The target was a tyrosine-type recombinase/integrase from Streptococcus.

Target sequence: MLTYHQSTTVNDDPFIHPEYLNFVKISSKKPLHKSRVAIHLIAVTGLRFSEAMGVDLTDIDRDNKLIHITKTYKVYGKSKGYAPTKNPSSLRDVPISQETIKLLDEYIATFRPVQRIIEGLSNTAANKALKRLVGRDVHVHSLRYIVK

Starting minibinder sequence: MFRVTLYAKTKDGKEVPVRLELGPFFILSEDVSDLRTTVRRLLRGKGVSEEEVERAAEEIERVFRELKRRLRQ

The predicted pose of the binder on its target:
């Protein structure tokens, strides 16, 4: 038995289709940058920024080529820190490619994170990096959606 | 984002869910073969027959190919 639905949100800064064709290549270029690796991760997974910031070293399941999504991490504000999900239906697995695993492994070997794989990155810094990479005014949450 | 839930039945009639979220870049850039293998691994060892494992792998392949077609048009 299979169930399927598309999660769609109206977005005032959509990511256009031609940008997808080149984005993964550009976002994985060397030398490694923390913000480019974060952008790559969000793009290939579709995670919210806070979900991506909450991914720990132990959440990467290399054998199954998955990231286990169990929590978020708020990088600023009154609720800064981990926010675990209390709803079992919010638990999910996100497939990733071997190419993404290799990029993450190179990042980990370079930046040596202790728990969260991406530490010390603000939403503002990630958005700035994305705008430079794409060459227009766009936000990281747009990476979760496609517009033709 | 595409949220896909597959259900496979155990031999004693219980349902085992596989809950995946597929991003558009993953769908556009990847081949289905790794995803079928992932679904098989997630179901094996949970009391699911090999017939049910293969049915679930075929279902995710069909869904993945349809999503890829929709995003490419």
């Amino acid at each position: 038995m299979l169930t399927y639905h598309q999660s769609t949100t109206v977005n005032d800064d959509p990511f256009i289709h031609p940008e997808y064709l080149n984005f993964v290549k550009i976002s994985s270029k060397k030398p490694l940058h923390k913000s480019r690796v974060a952008i790559h991760l969000i793009a290939v997974t579709g995670l919210r920024f806070s979900e991506a910031m909450g991914v720990d070293l132990t959440d990467i399941d290399r054998d199954n080529k998955l990231i286990h999504i169990t929590k978020t991490y708020k990088v600023y504000g009154k609720s800064k820190g981990y926010a675990p999900t209390k709803n079992p239906s919010s638990l999910r697995d996100v497939p990733i490619s071997q190419e993404t695993i290799k990029l993450l492994d190179e990042y980990i070997a370079t930046f040596r994170p202790v728990q969260r794989i991406i530490e010390g990155l603000s939403n503002t810094a990630a958005n700035k990096a994305l705008k430079r990479l794409v060459g227009r005014d766009v936000h990281v949450h747009s990476l979760r959606y496609i517009v033709k | 984002m595409f949220r896909v839930t597959l259900y496979a039945k155990t031999k004693d009639g219980k349902e085992v869910p596989v809950r995946l979220e597929l991003g558009p870049f993953f769908i556009l850039s990847e081949d289905v073969s790794d995803l079928r293998t992932t679904v098989r691994r997630l179901l094996r060892g949970k009391g699911v027959s090999e017939e049910e494992v293969e049915r679930a792998a075929e279902e995710i392949e069909r869904v993945f190919r349809e999503l890829k077609r929709r995003l490419r048009q």

All structures and outcomes were computed rather than measured, each effect coming from a comparison of predicted interfaces.

With L42F, the binder's affinity was predicted to fall. L42, in its second helix, had rested against target L66, whereas the phenylalanine mutant could not be placed reliably on the target. The larger, rigid ring may have fitted poorly where leucine had sat.

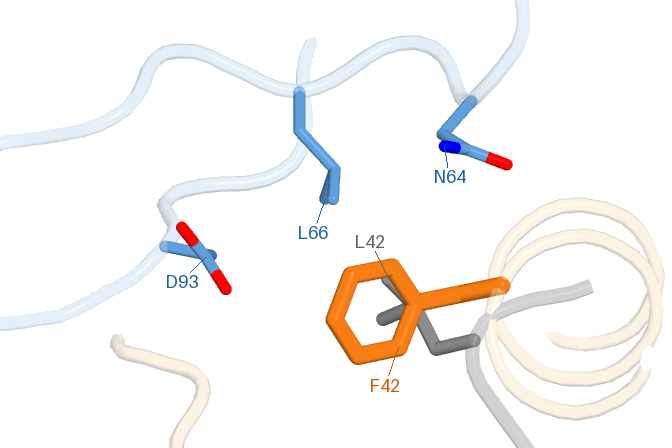
L42F beside target N64, L66 and D93, with the old side chain in gray, the new one in orange and target residues in blue. Each close-up shows one of several predicted models, with close polar atoms joined by dashes; the text counts only contacts that most of the models share.

The R41I mutant was judged an impaired binder in the prediction. In the same helix, binder R41 had hydrogen-bonded to the backbone of target D63 and lain against N64. Isoleucine gave no dependable model of the complex, perhaps because a short, branched, nonpolar side chain suited this polar loop poorly.

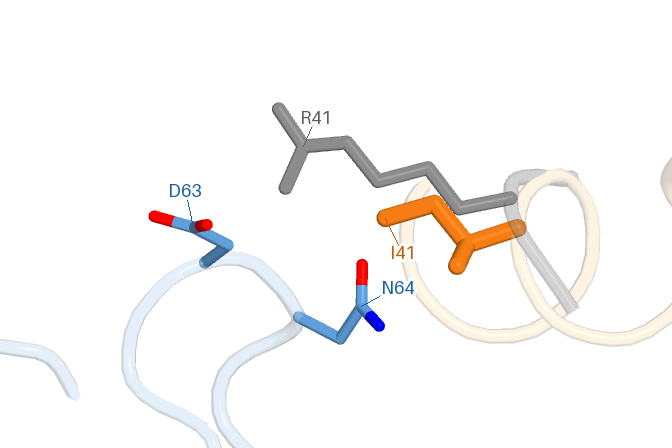
R41I with target D63 and N64.

For G23S, predicted affinity was higher than that of the starting design. The glycine, in the loop before the binder's first helix, had only grazed target V44 and T45. Serine lay against T45 and hydrogen-bonded to the V44 backbone, which apparently outweighed contacts lost elsewhere with target R144, P95 and H17. This mutant became the running best.

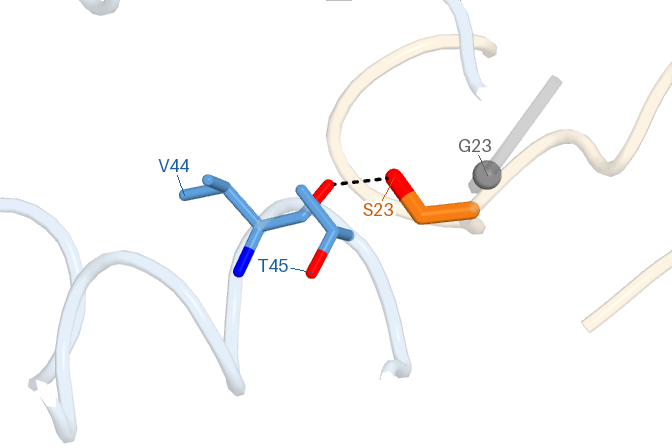
G23S with target V44 and T45.

The R41L mutant was expected to bind more weakly than the running best. Leucine made contact with target N64 but could not reproduce the arginine's hydrogen bond to the D63 backbone. That small nonpolar contact seemed insufficient compensation, and arginine stayed.

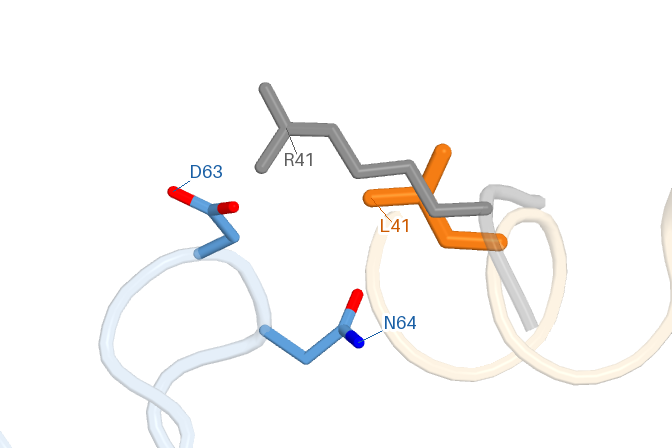
R41L with target D63 and N64.

With T5I, affinity was predicted to hold steady. In the running best, this threonine in the binder's first strand had no consistent target contact, and isoleucine merely brushed target H5. Both side chains suit a strand, and neither appeared to contribute much directly. The edit was not kept.

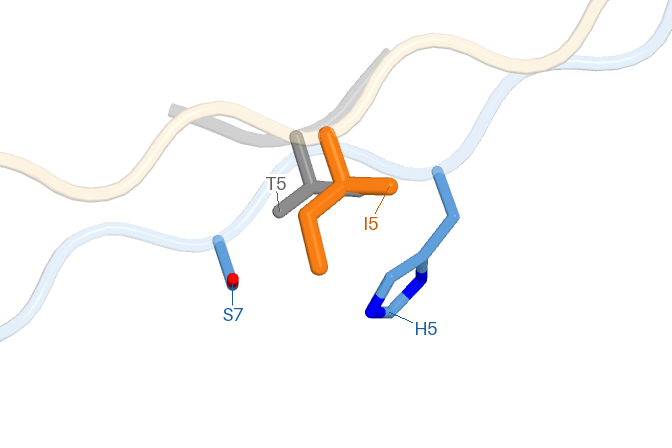
T5I with target H5 and S7.

The computed verdict on F2L was an impaired binder. F2, near the start of the binder's first strand, had made only glancing contact with target T9, while leucine settled against Q6. These contacts did not explain the decline, although the loss of a broad aromatic surface may have mattered.

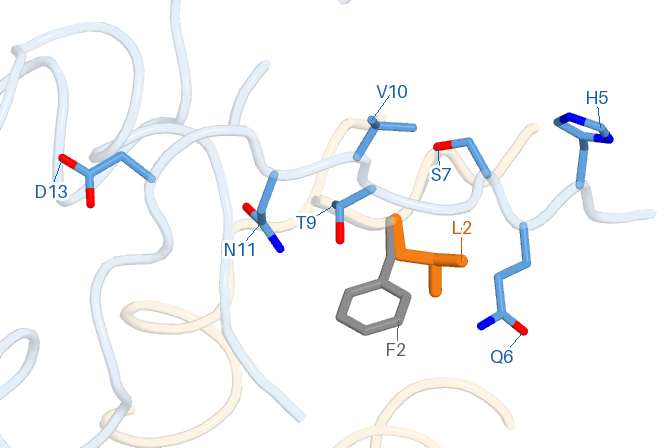
F2L with nearby target residues, including Q6 and T9.

For R41Y, modelled affinity was similar to that of the running best. Tyrosine gave up the hydrogen bond to the target D63 backbone but lay against N64, L66 and H68. The binder also shifted, with its S23 gaining a hydrogen bond to the target A43 backbone and its R19 losing contact with target R92. A large ring could apparently offset the missing bond where isoleucine and leucine had not, but the edit was not kept.

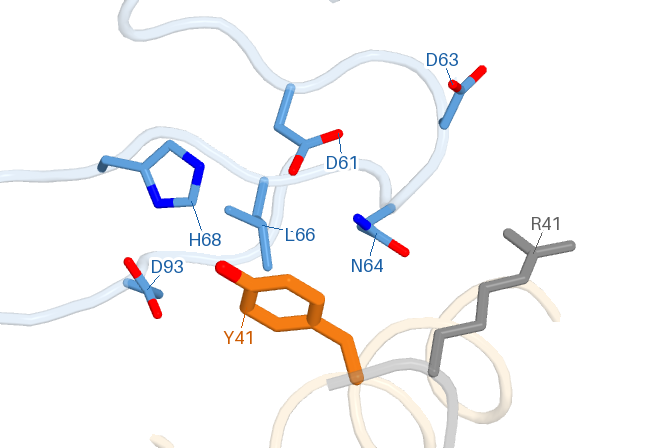
R41Y with nearby target residues, including D63, N64, L66 and H68.

Binding of the Q73N mutant was expected to be on par with the running best. The binder's terminal glutamine had scarcely reached target F15, whereas the asparagine hydrogen-bonded through its own backbone to target K148. A bond between two chain ends, both probably mobile, may have been worth little, and glutamine was retained.

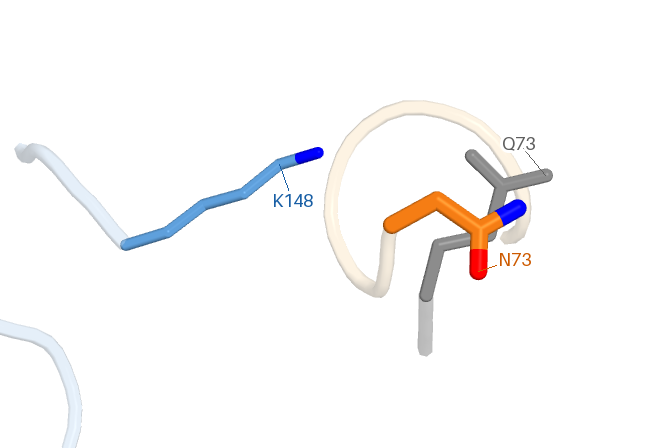
Q73N with target K148.

With L20E+D34K+E51Q, affinity was predicted to fall sharply, and no reliable complex emerged. L20, in the binder's second strand, had lain against target D93, so glutamate probably brought like charges together. D34, in the second helix, had formed a salt bridge with target K65, which lysine would repel. E51, in the third helix, had no regular contact. Either of the first two edits could have been responsible, but neither was tested alone.

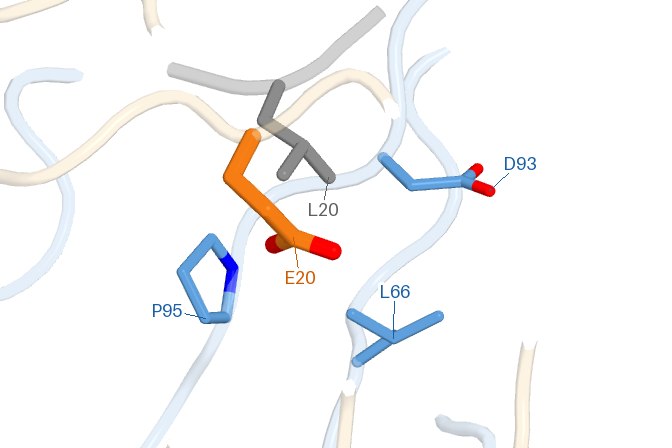
L20E, one edit of this mutant, with target L66, D93 and P95.

The R19Y+L22Q+L42Y mutant was predicted to be a severely impaired binder, again without a trustworthy placement. In the binder's second strand, R19 had contacted target R92 and paired with the D93 backbone, while L22 had covered P95. Glutamine made the latter contact polar, and tyrosine put a ring at binder position 42, by target L66, where phenylalanine had already fared poorly. The individual contributions could not be separated.

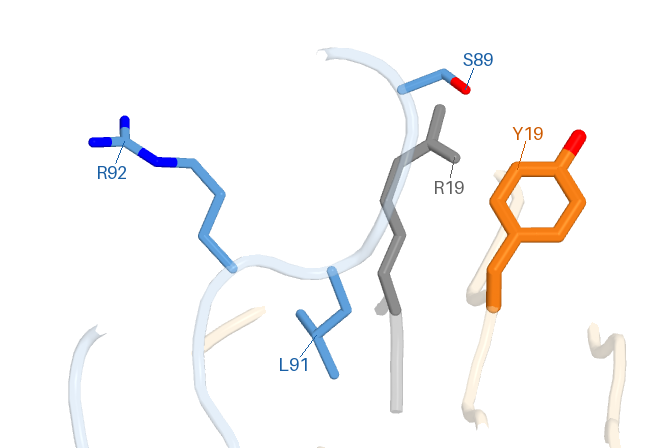
R19Y, one edit of this mutant, with target S89, L91 and R92.

For E21Q, predicted affinity was higher than the running best's. The glutamate, in the binder's second strand, had formed a salt bridge with target R92. Glutamine replaced this with a hydrogen bond, preserved the backbone pairing with D93, and added hydrogen bonds to the backbones of target T45 and G46. Unlike a carboxylate, an amide can donate to backbone carbonyls, which probably more than repaid the lost charge pair. The edit was carried forward.

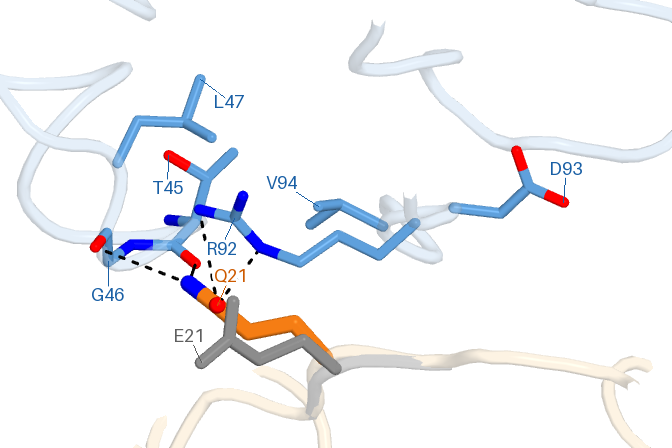
E21Q with nearby target residues, including T45, G46, R92 and D93.

The F26N+L35D+R41K mutant was expected to bind far more weakly than the running best. F26, in the binder's first helix, had covered target P95 and I96, whereas asparagine offered only a hydrogen bond to the P95 backbone. Aspartate lost the contact that binder L35 had made with P95, and lysine still touched target N64 but no longer bonded to D63. Stripping nonpolar cover from P95 was a plausible cause, though no edit was isolated.

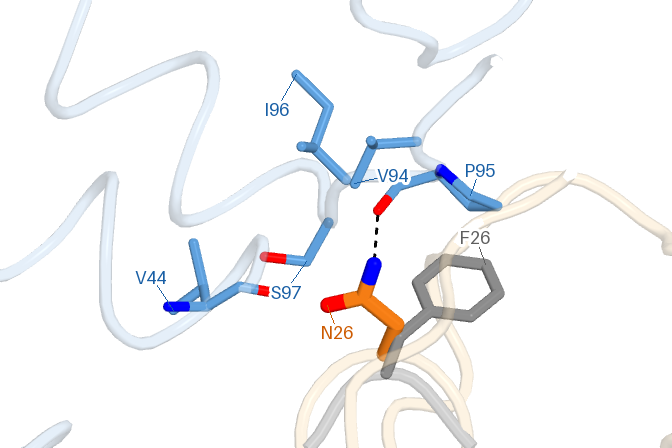
F26N, one edit of this mutant, with nearby target residues, including P95 and I96.

With F2W, affinity was predicted to remain about the same. The binder's phenylalanine now lay against target T9, and tryptophan met P14 instead, while binder P24 lost contact with target V147. One aromatic ring seemed able to stand in for another, and the running best was unchanged.

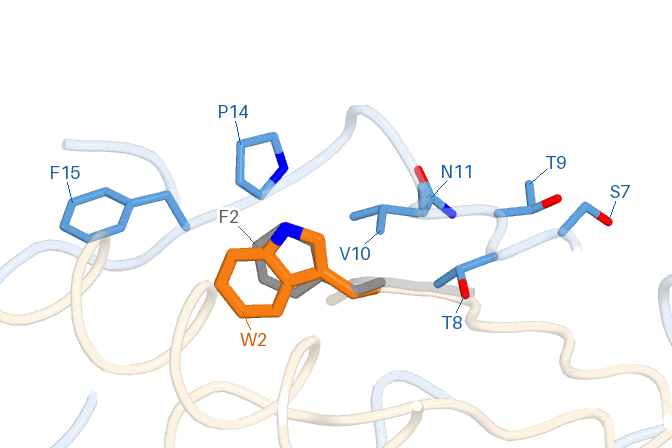
F2W with nearby target residues, including T9 and P14.

The computed verdict on F2W+L20F+F25E was an improved binder. Tryptophan here met target Q6 rather than T9. Phenylalanine at binder position 20 kept the leucine's contact with target D93 and extended to P95. In the first helix, glutamate gave up the contact of F25 with target V24, retained Y20 and V44, and hydrogen-bonded to S97. Since F2W alone had made little difference, the gain probably involved one or both of the other edits. All three entered the running best.

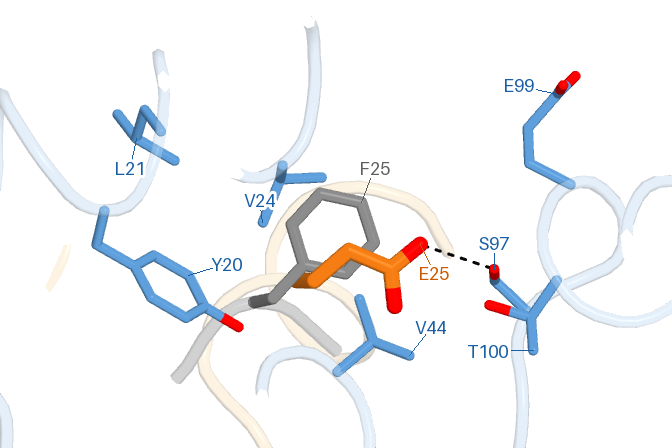
F25E, one edit of this mutant, with nearby target residues, including Y20, V24, V44 and S97.

For F20Y+L35F+L71N, modelled affinity was far lower than the running best's. Tyrosine still met target D93 and P95, phenylalanine still met P95, and asparagine in the binder's third helix skimmed P14 and I16 instead of H17. These contacts explained little. However, binder D34 lost its salt bridge to target K65, which paired with binder E30 instead, and binder T38 lost its hydrogen bond to the target N64 backbone. Extra bulk around P95 may have disturbed the second helix.

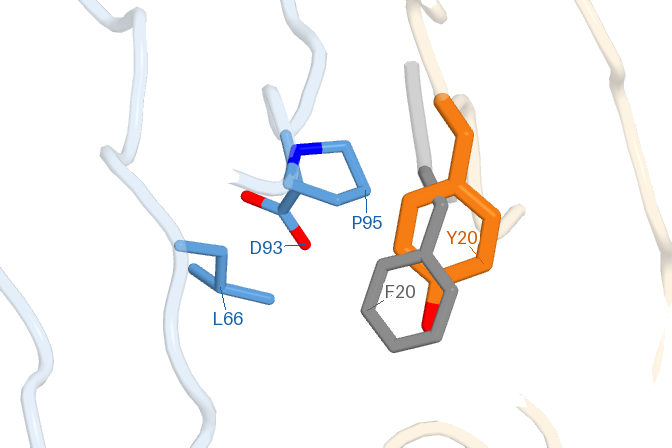
F20Y, one edit of this mutant, with target L66, D93 and P95.

The S23A mutant was expected to bind more weakly than the running best. Alanine touched target V44 and T45 but lacked the serine's hydrogen bond to the V44 backbone, and binder M1 lost contact with target R144. Together with the earlier gain over glycine, this suggested that the hydroxyl mattered more than simply filling the space. Serine stayed.

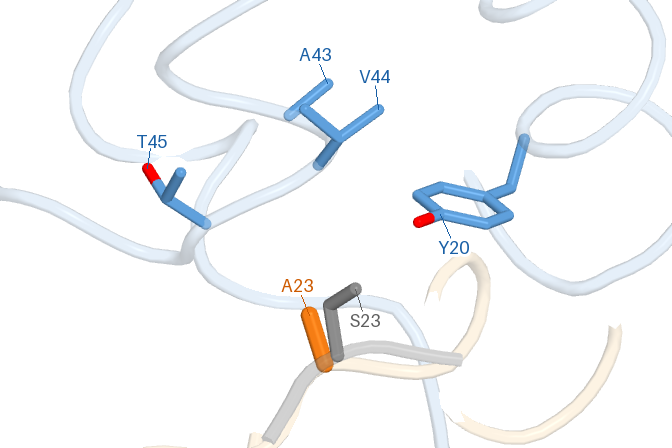
S23A with target Y20, A43, V44 and T45.

With L71I, no appreciable change in affinity was predicted. Near the end of the binder's third helix, leucine had just reached target H17, whereas isoleucine rested against I16. Binder E30 gained a salt bridge with target K65, but binder P24 lost contact with target I146. The changes appeared to balance, and the edit was not kept.

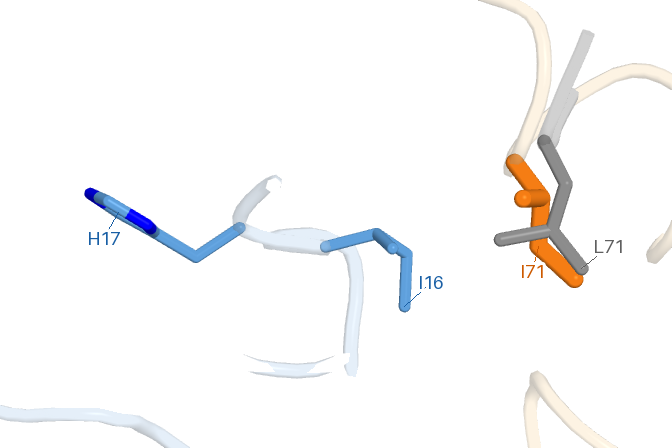
L71I with target I16 and H17.

The E66M mutant was judged an equivalent binder in the prediction. The glutamate, in the binder's third helix, had only brushed target Y4, and methionine found no lasting partner. The backbone of binder E25 also lost its hydrogen bond to target Y20. Position 66 seemed peripheral to the interface, and glutamate was retained.

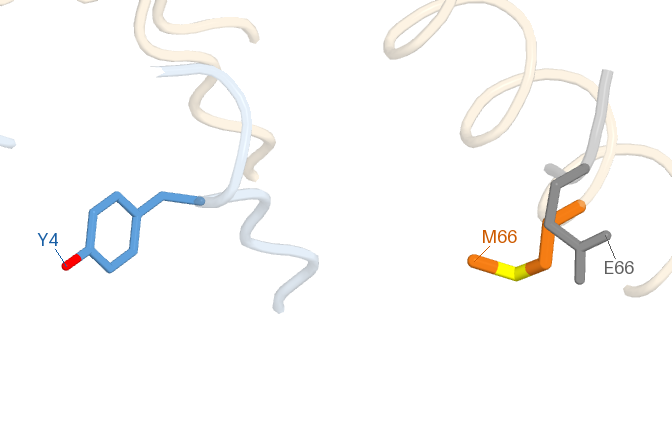
E66M with target Y4.

The best design overall carried F2W+L20F+E21Q+S23G's reverse, G23S, together with F25E. Its interface was modelled with confidence, and it was predicted to bind far better than the starting design.

Final sequence: MWRVTLYAKTKDGKEVPVRFQLSPEFILSEDVSDLRTTVRRLLRGKGVSEEEVERAAEEIERVFRELKRRLRQ

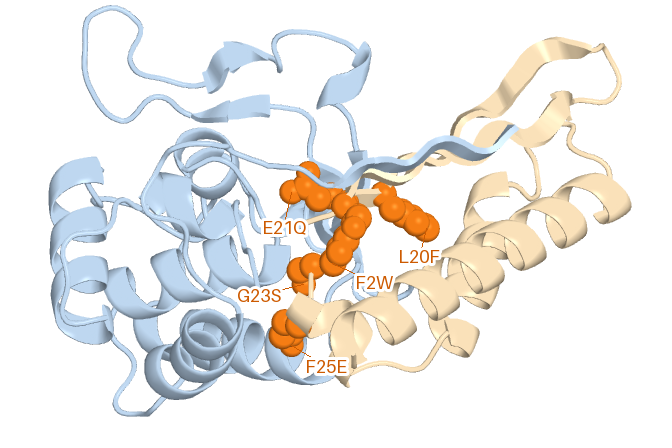
The final complex, with the target in pale blue, the binder in pale orange and side chains that differ from the start as orange spheres.

Taken together, the predictions favored a binder whose first strand paired with the backbone of target T3 and H5, and whose second paired with D93. The clearest single gains came from neutral hydrogen-bonding side chains reaching the target backbone at V44, T45 and G46, namely serine at binder position 23 and glutamine at 21. Around target P95, the favored design placed nonpolar F20, L22, F26 and L35, while its E25 reached target S97, although these residues were varied only in combination.

In the binder's second helix, the predictions favored leucine at 42 against target L66, and arginine at 41 for the D63 backbone, with tyrosine a comparable alternative. Aspartate at 34 complemented target K65. An aromatic residue was preferred at binder position 2, while the edits at 5, 66 and 73, and isoleucine at 71, made little difference. The models argued against a ring at 42, isoleucine or leucine at 41, leucine at 2, and removal of the hydroxyl at 23. Less certainly, because the evidence came from combined edits, they also disfavored like charges facing target D93 or K65, and polar replacements or further bulk around P95.